# Editing a nanobody against a Salinarimonas helix-turn-helix protein

A phenylalanine sits at the end of a short, alanine-rich helix, just before the chain runs into a proline-rich loop. It marks our binding site on an HTH cro/C1-type domain-containing protein from Salinarimonas.

Target sequence, possibly just one domain of the protein: MTLKELLGSNVRAARNARGWSQALLAEKAGMAVNSVGRMERGEMGLSFKRIDAVANALDVEPAALFAVEPPVTPTPEKARLLHRIQVLLHRMSEEELLRLMRVVKAVET

Starting nanobody: QVQLQESGGGLVQPGGSLRLSCAASGRISSSAAASWFRQAPGKEREFVAVAVGSDGRTFYADSVQGRFTVSRDDAKNTVYLQMNSLKPEDTAVYYCAIAFRSVTGGLSSYWGQGTQVTVSS

In silico complex, binder last:
Amino acid sequence: MTLKELLGSNVRAARNARGWSQALLAEKAGMAVNSVGRMERGEMGLSFKRIDAVANALDVEPAALFAVEPPVTPTPEKARLLHRIQVLLHRMSEEELLRLMRVVKAVET
Amino acid sequence: QVQLQESGGGLVQPGGSLRLSCAASGRISSSAAASWFRQAPGKEREFVAVAVGSDGRTFYADSVQGRFTVSRDDAKNTVYLQMNSLKPEDTAVYYCAIAFRSVTGGLSSYWGQGTQVTVSS
């Protein structure tokens, strides 16, 4: 796997987690739709300006686009659910999160 | 929260070597990517190198391939960049970054503060 392919895989995964089309990502990043497609397939050169634009559109740090995919990859449907849960958790206070953690642990047993 | 601190920068003559270190305040996951970026005066920040997980896989920008080596010591929570055969065009602030997938499938990263490398005669 090349660096371009690693980056492209992460862009696609982050876009899918949001339920976005390539056209929507292109619009948000100020890029042509074809350029997004080429980037996701690892067919586009690595310009940090382009990487920064895509990262900003996806609301992630640019370095995050080089993350290694974990050994088990969630389905697109599960990824969307996990993302929505994360958004909800982000709005919770530390105290609410501690209580939620206890509930989650109880469900896992 | 993991915090990153780069060190090892400085002034060096062309052809010289430097070794940068990036100390993390917490554990670096074996599946996290450890990377280096740099930004020269008046230029956009650019990718330098990445160590993809703890298994020794690495990728380099074409401009540094064969001269720079990225490595990680997960027991010490430290990432290294060995820079050999340095050229004036390598002059930049060098940033360390750790990137990982969150449990929700999203992407997250941490950045260091940067360390200055100057290559001049």

All structures here come from models, and their effects on binding are computed rather than measured. Numbering runs sequentially along each chain, with no antibody scheme.

That phenylalanine is the target's F66. At the start, the nanobody's framework residues F37 and F47 rest against it, while CDR3, the third binding loop, covers target A64, L65 and A67. Each trial edits the working design, meaning the best nanobody so far. Residues belong to the nanobody unless marked as the target's.

## 1. V52P, S54R and L107Y

In CDR2, V52 grazes target L6 and V68, and S54 has no steady partner. In CDR3, L107 lies against target A64 and L65. How do these edits change predicted binding?

They erode it. The model cannot place this variant reliably, leaving no contacts to explain why. The starting nanobody remains the working design.

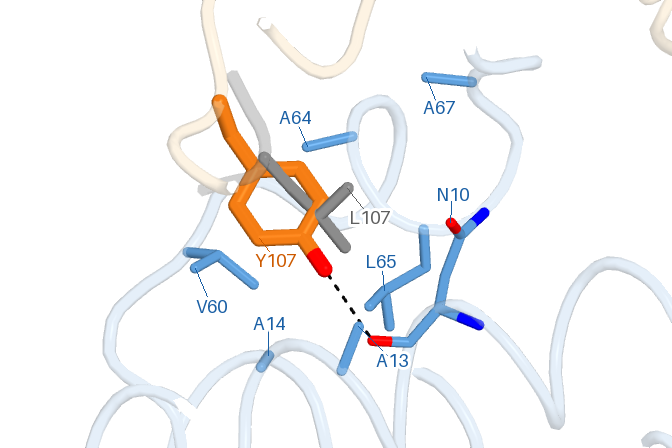
L107Y near target N10, A64 and L65, with the old side chain gray, the new one orange and target residues blue. Dashes in these pictures mark polar contacts in a single prediction; only those that persist from model to model count as bonds in the text.

## 2. T58K, A99F and L107Y

T58 in CDR2 makes no lasting contact. In CDR3, A99 touches target A64 and A67, and L107 touches target A64 and L65. Is modelled binding tightened or loosened?

Tightened, by the look of it, and all three edits carry forward. F99 spreads over target E61, A63 and A64, Y107 hydrogen-bonds to the side chain and backbone of target N10, and K58 brushes target L3. The nanobody shifts, moving F47 from target F66 to P62 and A63. Broad rings plausibly suit a helix face of small alanines, though no edit can be credited alone.

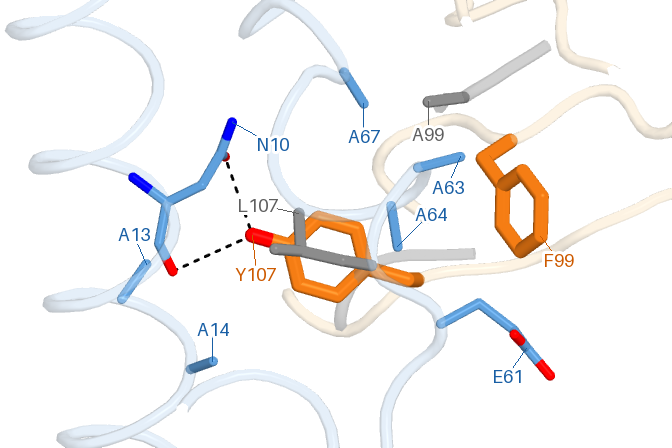
L107Y and A99F near target N10, E61, A63 and A64.

## 3. T104G

T104, in CDR3, only skims the target's V104. Does removing its side chain compromise predicted binding?

It doesn't; it strengthens it, and the edit stays. G104 lightly touches target A17, and A33 gains contact with target A67. Glycine's flexibility may help the loop settle, since its own contact explains little.

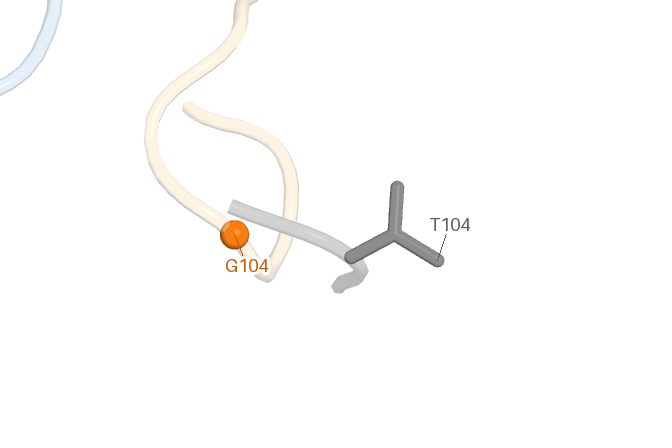
T104G, with the old binder overlaid on the new pose and no target residue close enough to draw.

## 4. Y107L

Y107 now rests on target V60 and A64. What does restoring leucine do to computed binding?

It erodes it sharply, so tyrosine stays. Leucine reaches only target A64, and A33 loses target A67. This isolates one edit from trial 2: tyrosine's reach and hydroxyl probably suit a spot that is partly nonpolar and partly polar.

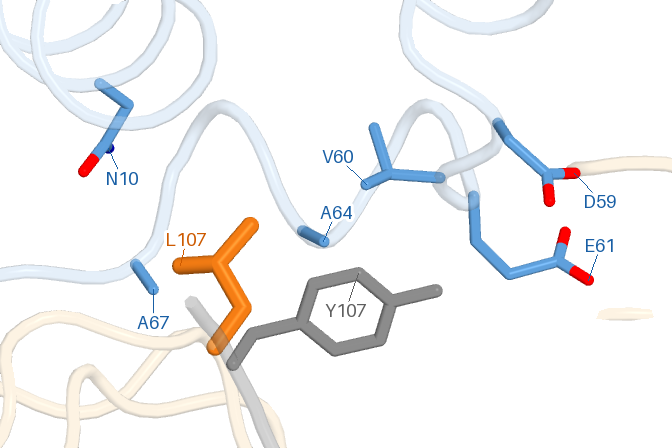
Y107L near target N10, V60 and A64.

## 5. R57N

R57, in CDR2, hydrogen-bonds to the backbone of target M1. With asparagine, is predicted binding tighter or looser?

Much looser, it appears, and the edit is dropped. N57 lies against target L3, while V52 trades target L3 for L6. The shorter side chain loses the hydrogen bond, which may matter in this arrangement of the loop.

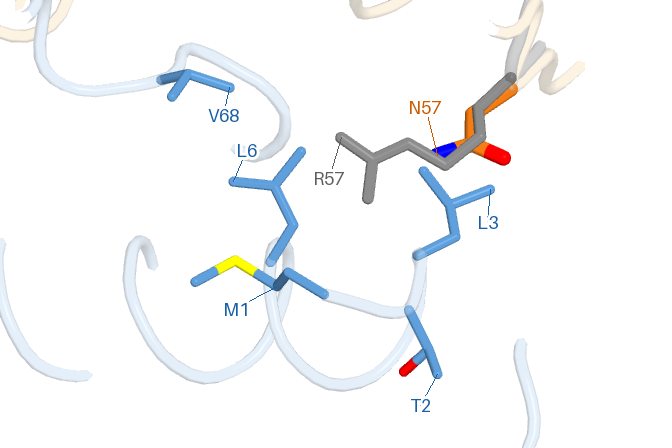
R57N near target M1, T2 and L3.

## 6. S31N, D55G and F100E

S31, in CDR1, touches target V68 and shares a backbone hydrogen bond with it. D55 in CDR2 has no stable contact, and F100 in CDR3 grazes target A67. Is modelled binding compromised?

No, it improves, and this becomes the working design. The edited positions keep much the same contacts, while V52 gains target L6 and R101 gains packing against target N10. The benefit may be indirect, through loop shape.

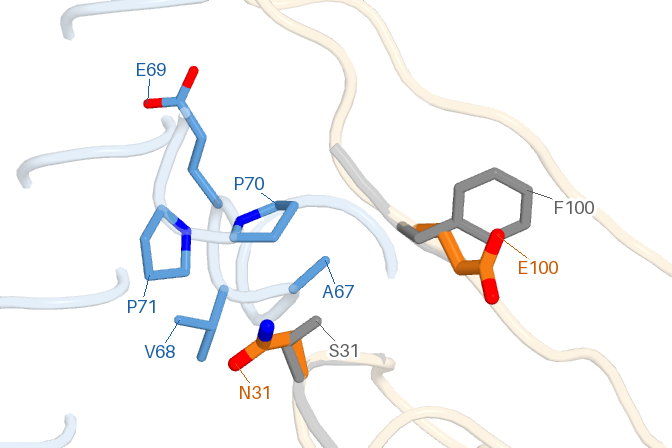
S31N and F100E beside target A67, V68 and E69.

## 7. R57D, R101Y and G104S

R57 bonds to target M1, and G104 has no steady partner. R101, in CDR3, hydrogen-bonds to target S9, forms a salt bridge with target E69 and lies along target N10, A67 and V68. How does predicted binding respond?

It falls steeply, with no dependable pose, and the edits are discarded. Tyrosine cannot replace arginine's charge pairing, a plausible cause, though R57 is lost too.

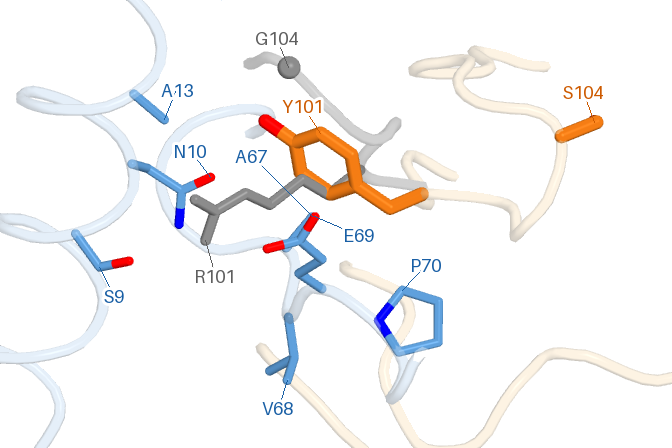
R101Y and G104S overlaid on the earlier pose, near target S9, N10 and E69.

## 8. V50I, S102T and G105S

V50, in CDR2, sits against target A63 and F66. In CDR3, S102 and G105 brush target E69 and A13, respectively. Do these small enlargements tighten or loosen computed binding?

They loosen it greatly and are left behind. No clear docking emerges. Position 50 may lack room for isoleucine, but the CDR3 edits could also be responsible.

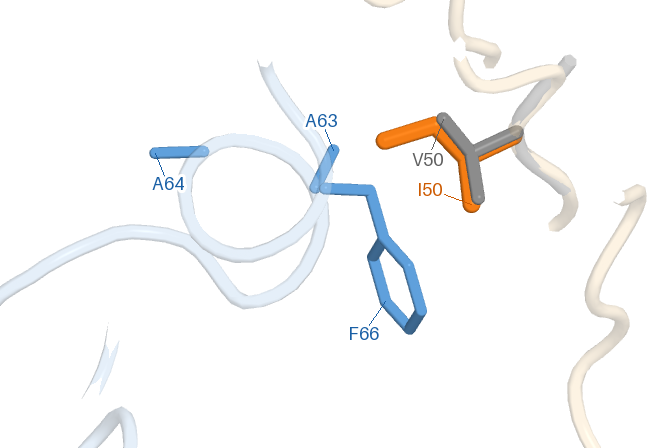
V50I overlaid on the earlier pose, near target A63 and F66.

## 9. V52L

V52 nestles among target L3, L6 and F66. Does leucine compromise predicted binding?

Yes, severely, so valine remains. The model finds no trustworthy placement. Both residues are hydrophobic, which suggests that this patch has little room for a longer side chain.

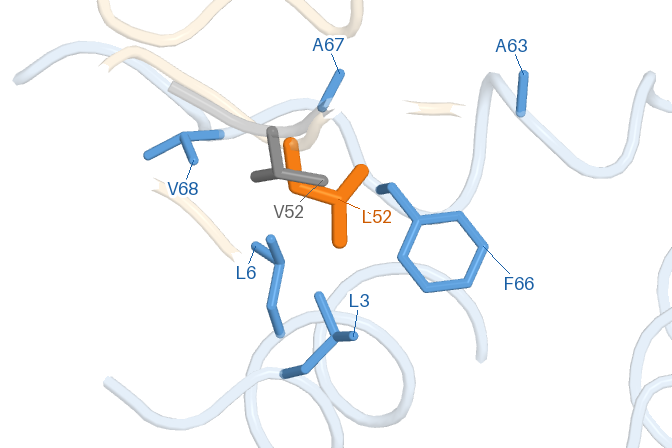
V52L overlaid on the earlier pose, near target L3, L6 and F66.

## 10. S54R

S54 still has no regular contact with the target. How does arginine change modelled binding?

It leaves binding about as is, and the working design keeps serine. Arginine finds no partner either, probably because this position faces solvent here.

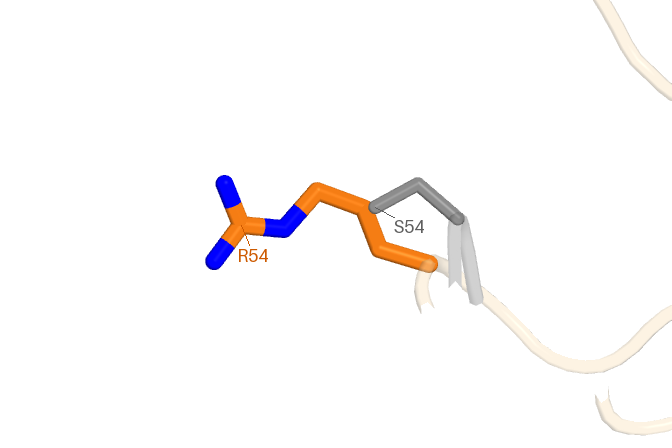
S54R, with no target residue near enough to draw.

## 11. N31Y, A33D and S102K

In CDR1, N31 holds target V68 through the backbone and A33 touches target F66 and A67. S102 skims target E69. Is predicted binding tightened or loosened?

Loosened a great deal, and none of the edits is kept. The pose is uncertain, but pressing a charged aspartate against a nonpolar patch is a likely liability.

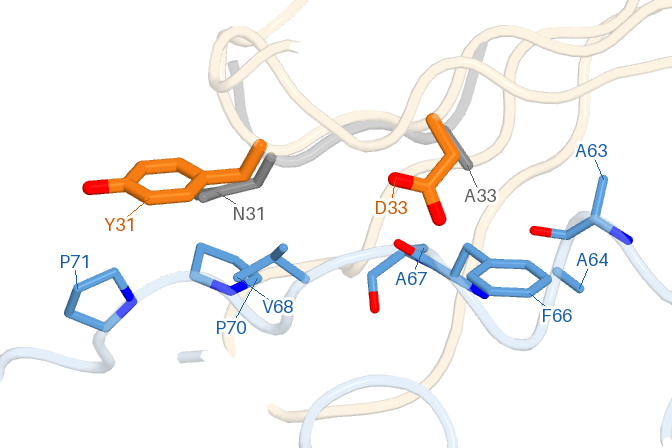
A33D and N31Y overlaid on the earlier pose, near target F66, A67 and V68.

## 12. V50L, R57A and F99H

V50 contacts target A63 and F66, R57 bonds to target M1, and F99 covers target E61, A63 and A64. Does computed binding suffer?

Yes, heavily, and the working design stands. With no reliable complex to inspect, crowding at 50, a lost hydrogen bond at 57 and a more polar ring at 99 are all candidates.

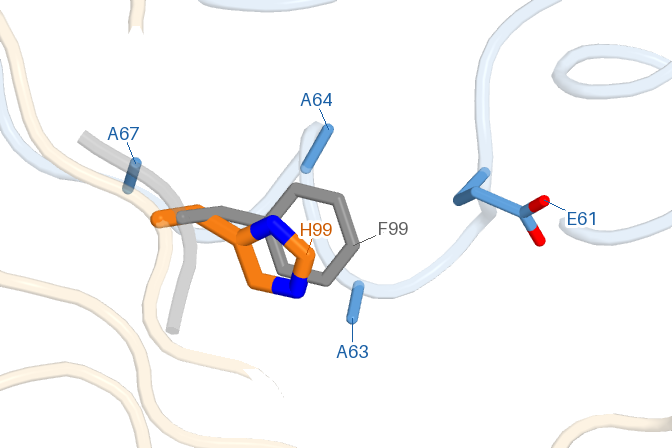
F99H overlaid on the earlier pose, near target E61, A63 and A64.

## 13. S35N, E100D and R101Y

S35 in CDR1 lightly touches target A63, E100 grazes target A67, and R101 links target S9 and E69. What happens to predicted binding?

It weakens sharply, and the variant is set aside without a convincing pose. As in trial 7, losing R101's salt bridge is a suspect, though again it is not the only change.

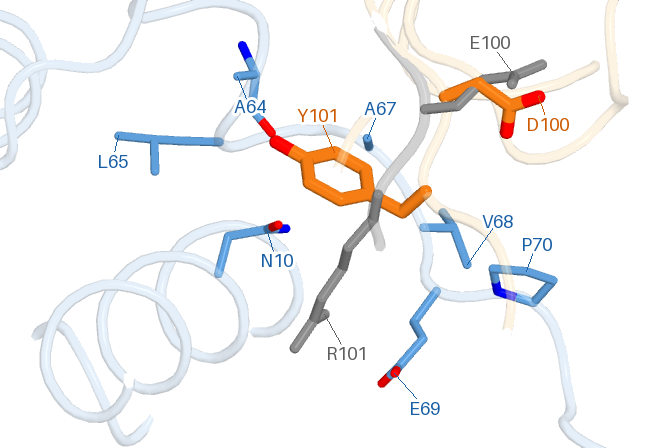
R101Y and E100D overlaid on the earlier pose, near target N10, A67 and E69.

## 14. F99V, R101L and Y107W

These CDR3 positions cover target E61, A63 and A64 (F99), S9 through N10 and A67 through E69 (R101), and V60 and A64 (Y107). Is modelled binding tighter or looser?

Far looser, so all three revert. The model cannot settle on a pose. Shrinking one ring, enlarging another and removing a charge may be too much disruption.

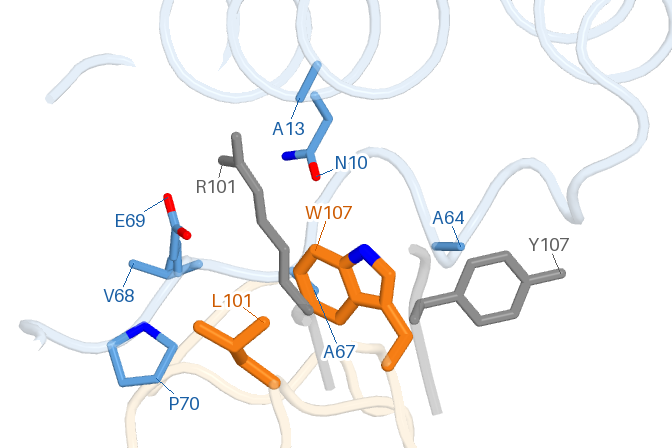
R101L and Y107W overlaid on the earlier pose, near target N10, A64 and E69.

## 15. V50I, F99L and G105V

V50 and F99 both lean on the target helix around A63, while G105 brushes target A13. Is predicted binding compromised?

Yes, badly; no firm placement appears, and nothing carries forward. Every enlargement of V50 has accompanied a large loss, hinting at a tight fit, but other edits always came along.

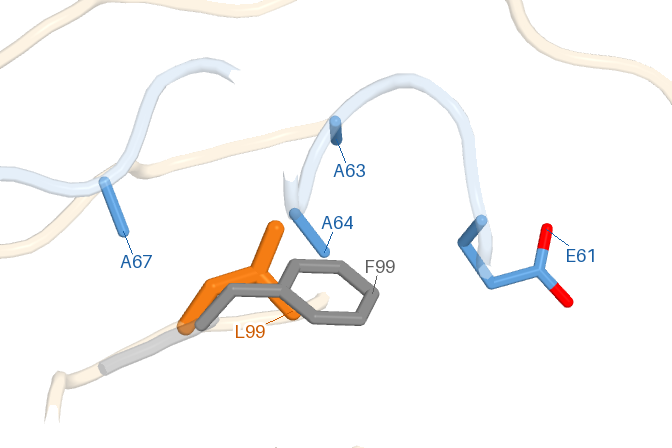
F99L overlaid on the earlier pose, near target E61, A63 and A64.

## 16. V52P, S54R and R57N

V52 touches target L3, L6 and F66, S54 is unpartnered, and R57 bonds to target M1. How does this CDR2 combination change computed binding?

It boosts it, giving a new working design. P52 rests on target L3, R54 reaches target V68, and N57 just brushes target L3. Unedited G53 gains a backbone hydrogen bond with target F66, while A61 and D62 leave target F48.

Proline may reshape the loop so that the new bond offsets the lost one. Context evidently matters: R57N alone was costly, S54R alone was neutral, and V52P with S54R was part of the setback in trial 1.

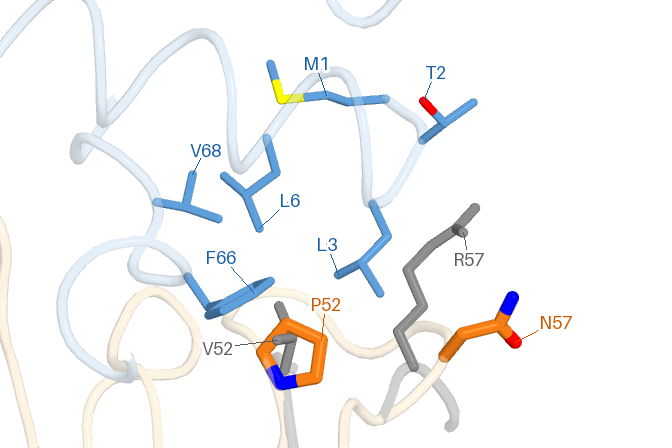
V52P and R57N near target M1, L3 and F66.

## 17. A33F, S35D and R54P

A33 contacts target F66 and A67, S35 skims target A63, and R54 lies on target V68. Is predicted binding tightened or loosened?

Greatly loosened, with no credible pose, so the edits are dropped. Phenylalanine may crowd the interface, aspartate may bury a charge, and a second proline may distort CDR2.

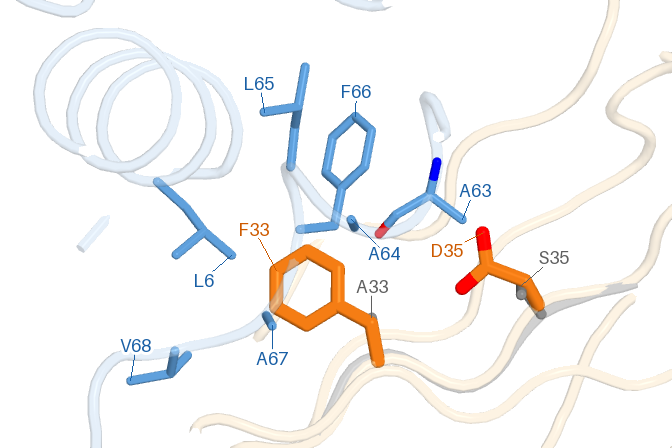
A33F and S35D overlaid on the earlier pose, near target A63, F66 and A67.

## 18. G53L

G53 shares a backbone hydrogen bond with target F66. Does adding a side chain compromise modelled binding?

Yes, drastically, and glycine stays. The variant cannot be docked with confidence. That close backbone approach probably needs glycine's small size or its unusual backbone angles.

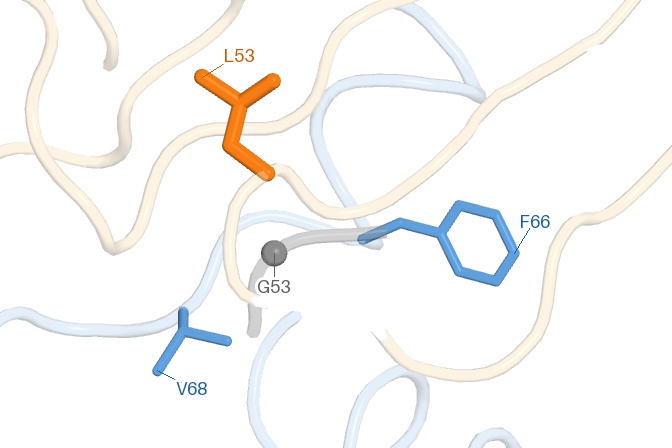
G53L overlaid on the earlier pose, near target F66 and V68.

## 19. R101Y, S102M and Y107Q

R101 links target S9 and E69, S102 grazes target P70, and Y107 bonds to target N10 while resting on target A64. How does predicted binding change?

It erodes sharply, and the edits are not kept. The nanobody shifts, with Y101 bonding to the backbone of target A64 and touching target A67. M102 has no steady partner, and Q107 only brushes target A64. Losing the links to target S9, N10 and E69 likely outweighs the new bond.

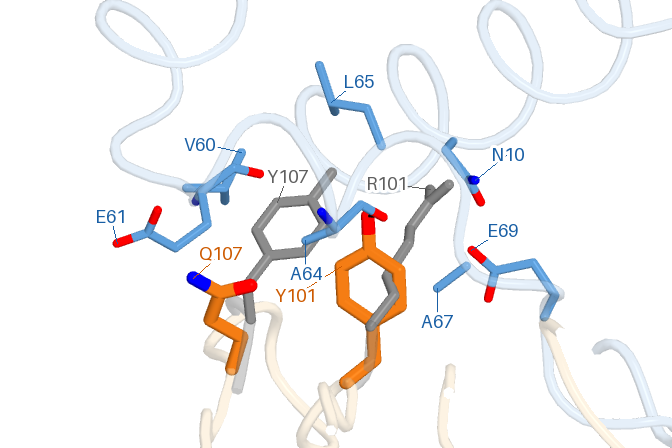
R101Y and Y107Q near target N10, A64, A67 and E69.

## What this target wants

The best design comes from trial 16 and also carries the edits of trials 2, 3 and 6. Its interface is confidently modelled, and it is predicted to bind far better than the start.

Final nanobody: QVQLQESGGGLVQPGGSLRLSCAASGRISSNAAASWFRQAPGKEREFVAVAPGRGGNKFYADSVQGRFTVSRDDAKNTVYLQMNSLKPEDTAVYYCAIFERSVGGGYSSYWGQGTQVTVSS

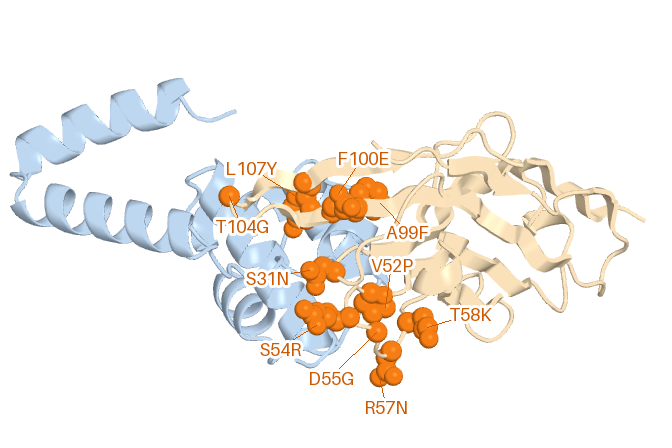
The final complex, with the target pale blue, the binder pale orange and side chains that differ from the start as orange spheres.

The predictions favor aromatic cover for the target's helical surface. F37, F47, F99 and W111 gather around target E61 to A64, and F59 meets target L46, F48, I51 and F66. Tyrosine at 107 does much better than leucine and can hydrogen-bond to target N10.

Near target F66, they favor compact residues: A33, V50, P52 and G53. Backbone hydrogen bonds from G53 to target F66 and from N31 to target V68 secure this edge, with R54 also lying on target V68. Glycine is preferred over threonine at 104.

Arginines answer the target's glutamates, with R45 pairing with target E61 and R101 with target E69. R101 also hydrogen-bonds to target S9.

The clearest thing to avoid is added bulk at 52 or 53. On evidence from combined edits only, the predictions also discourage enlarging V50, putting bulk or charge at 33 and 35, and replacing F99 or R101.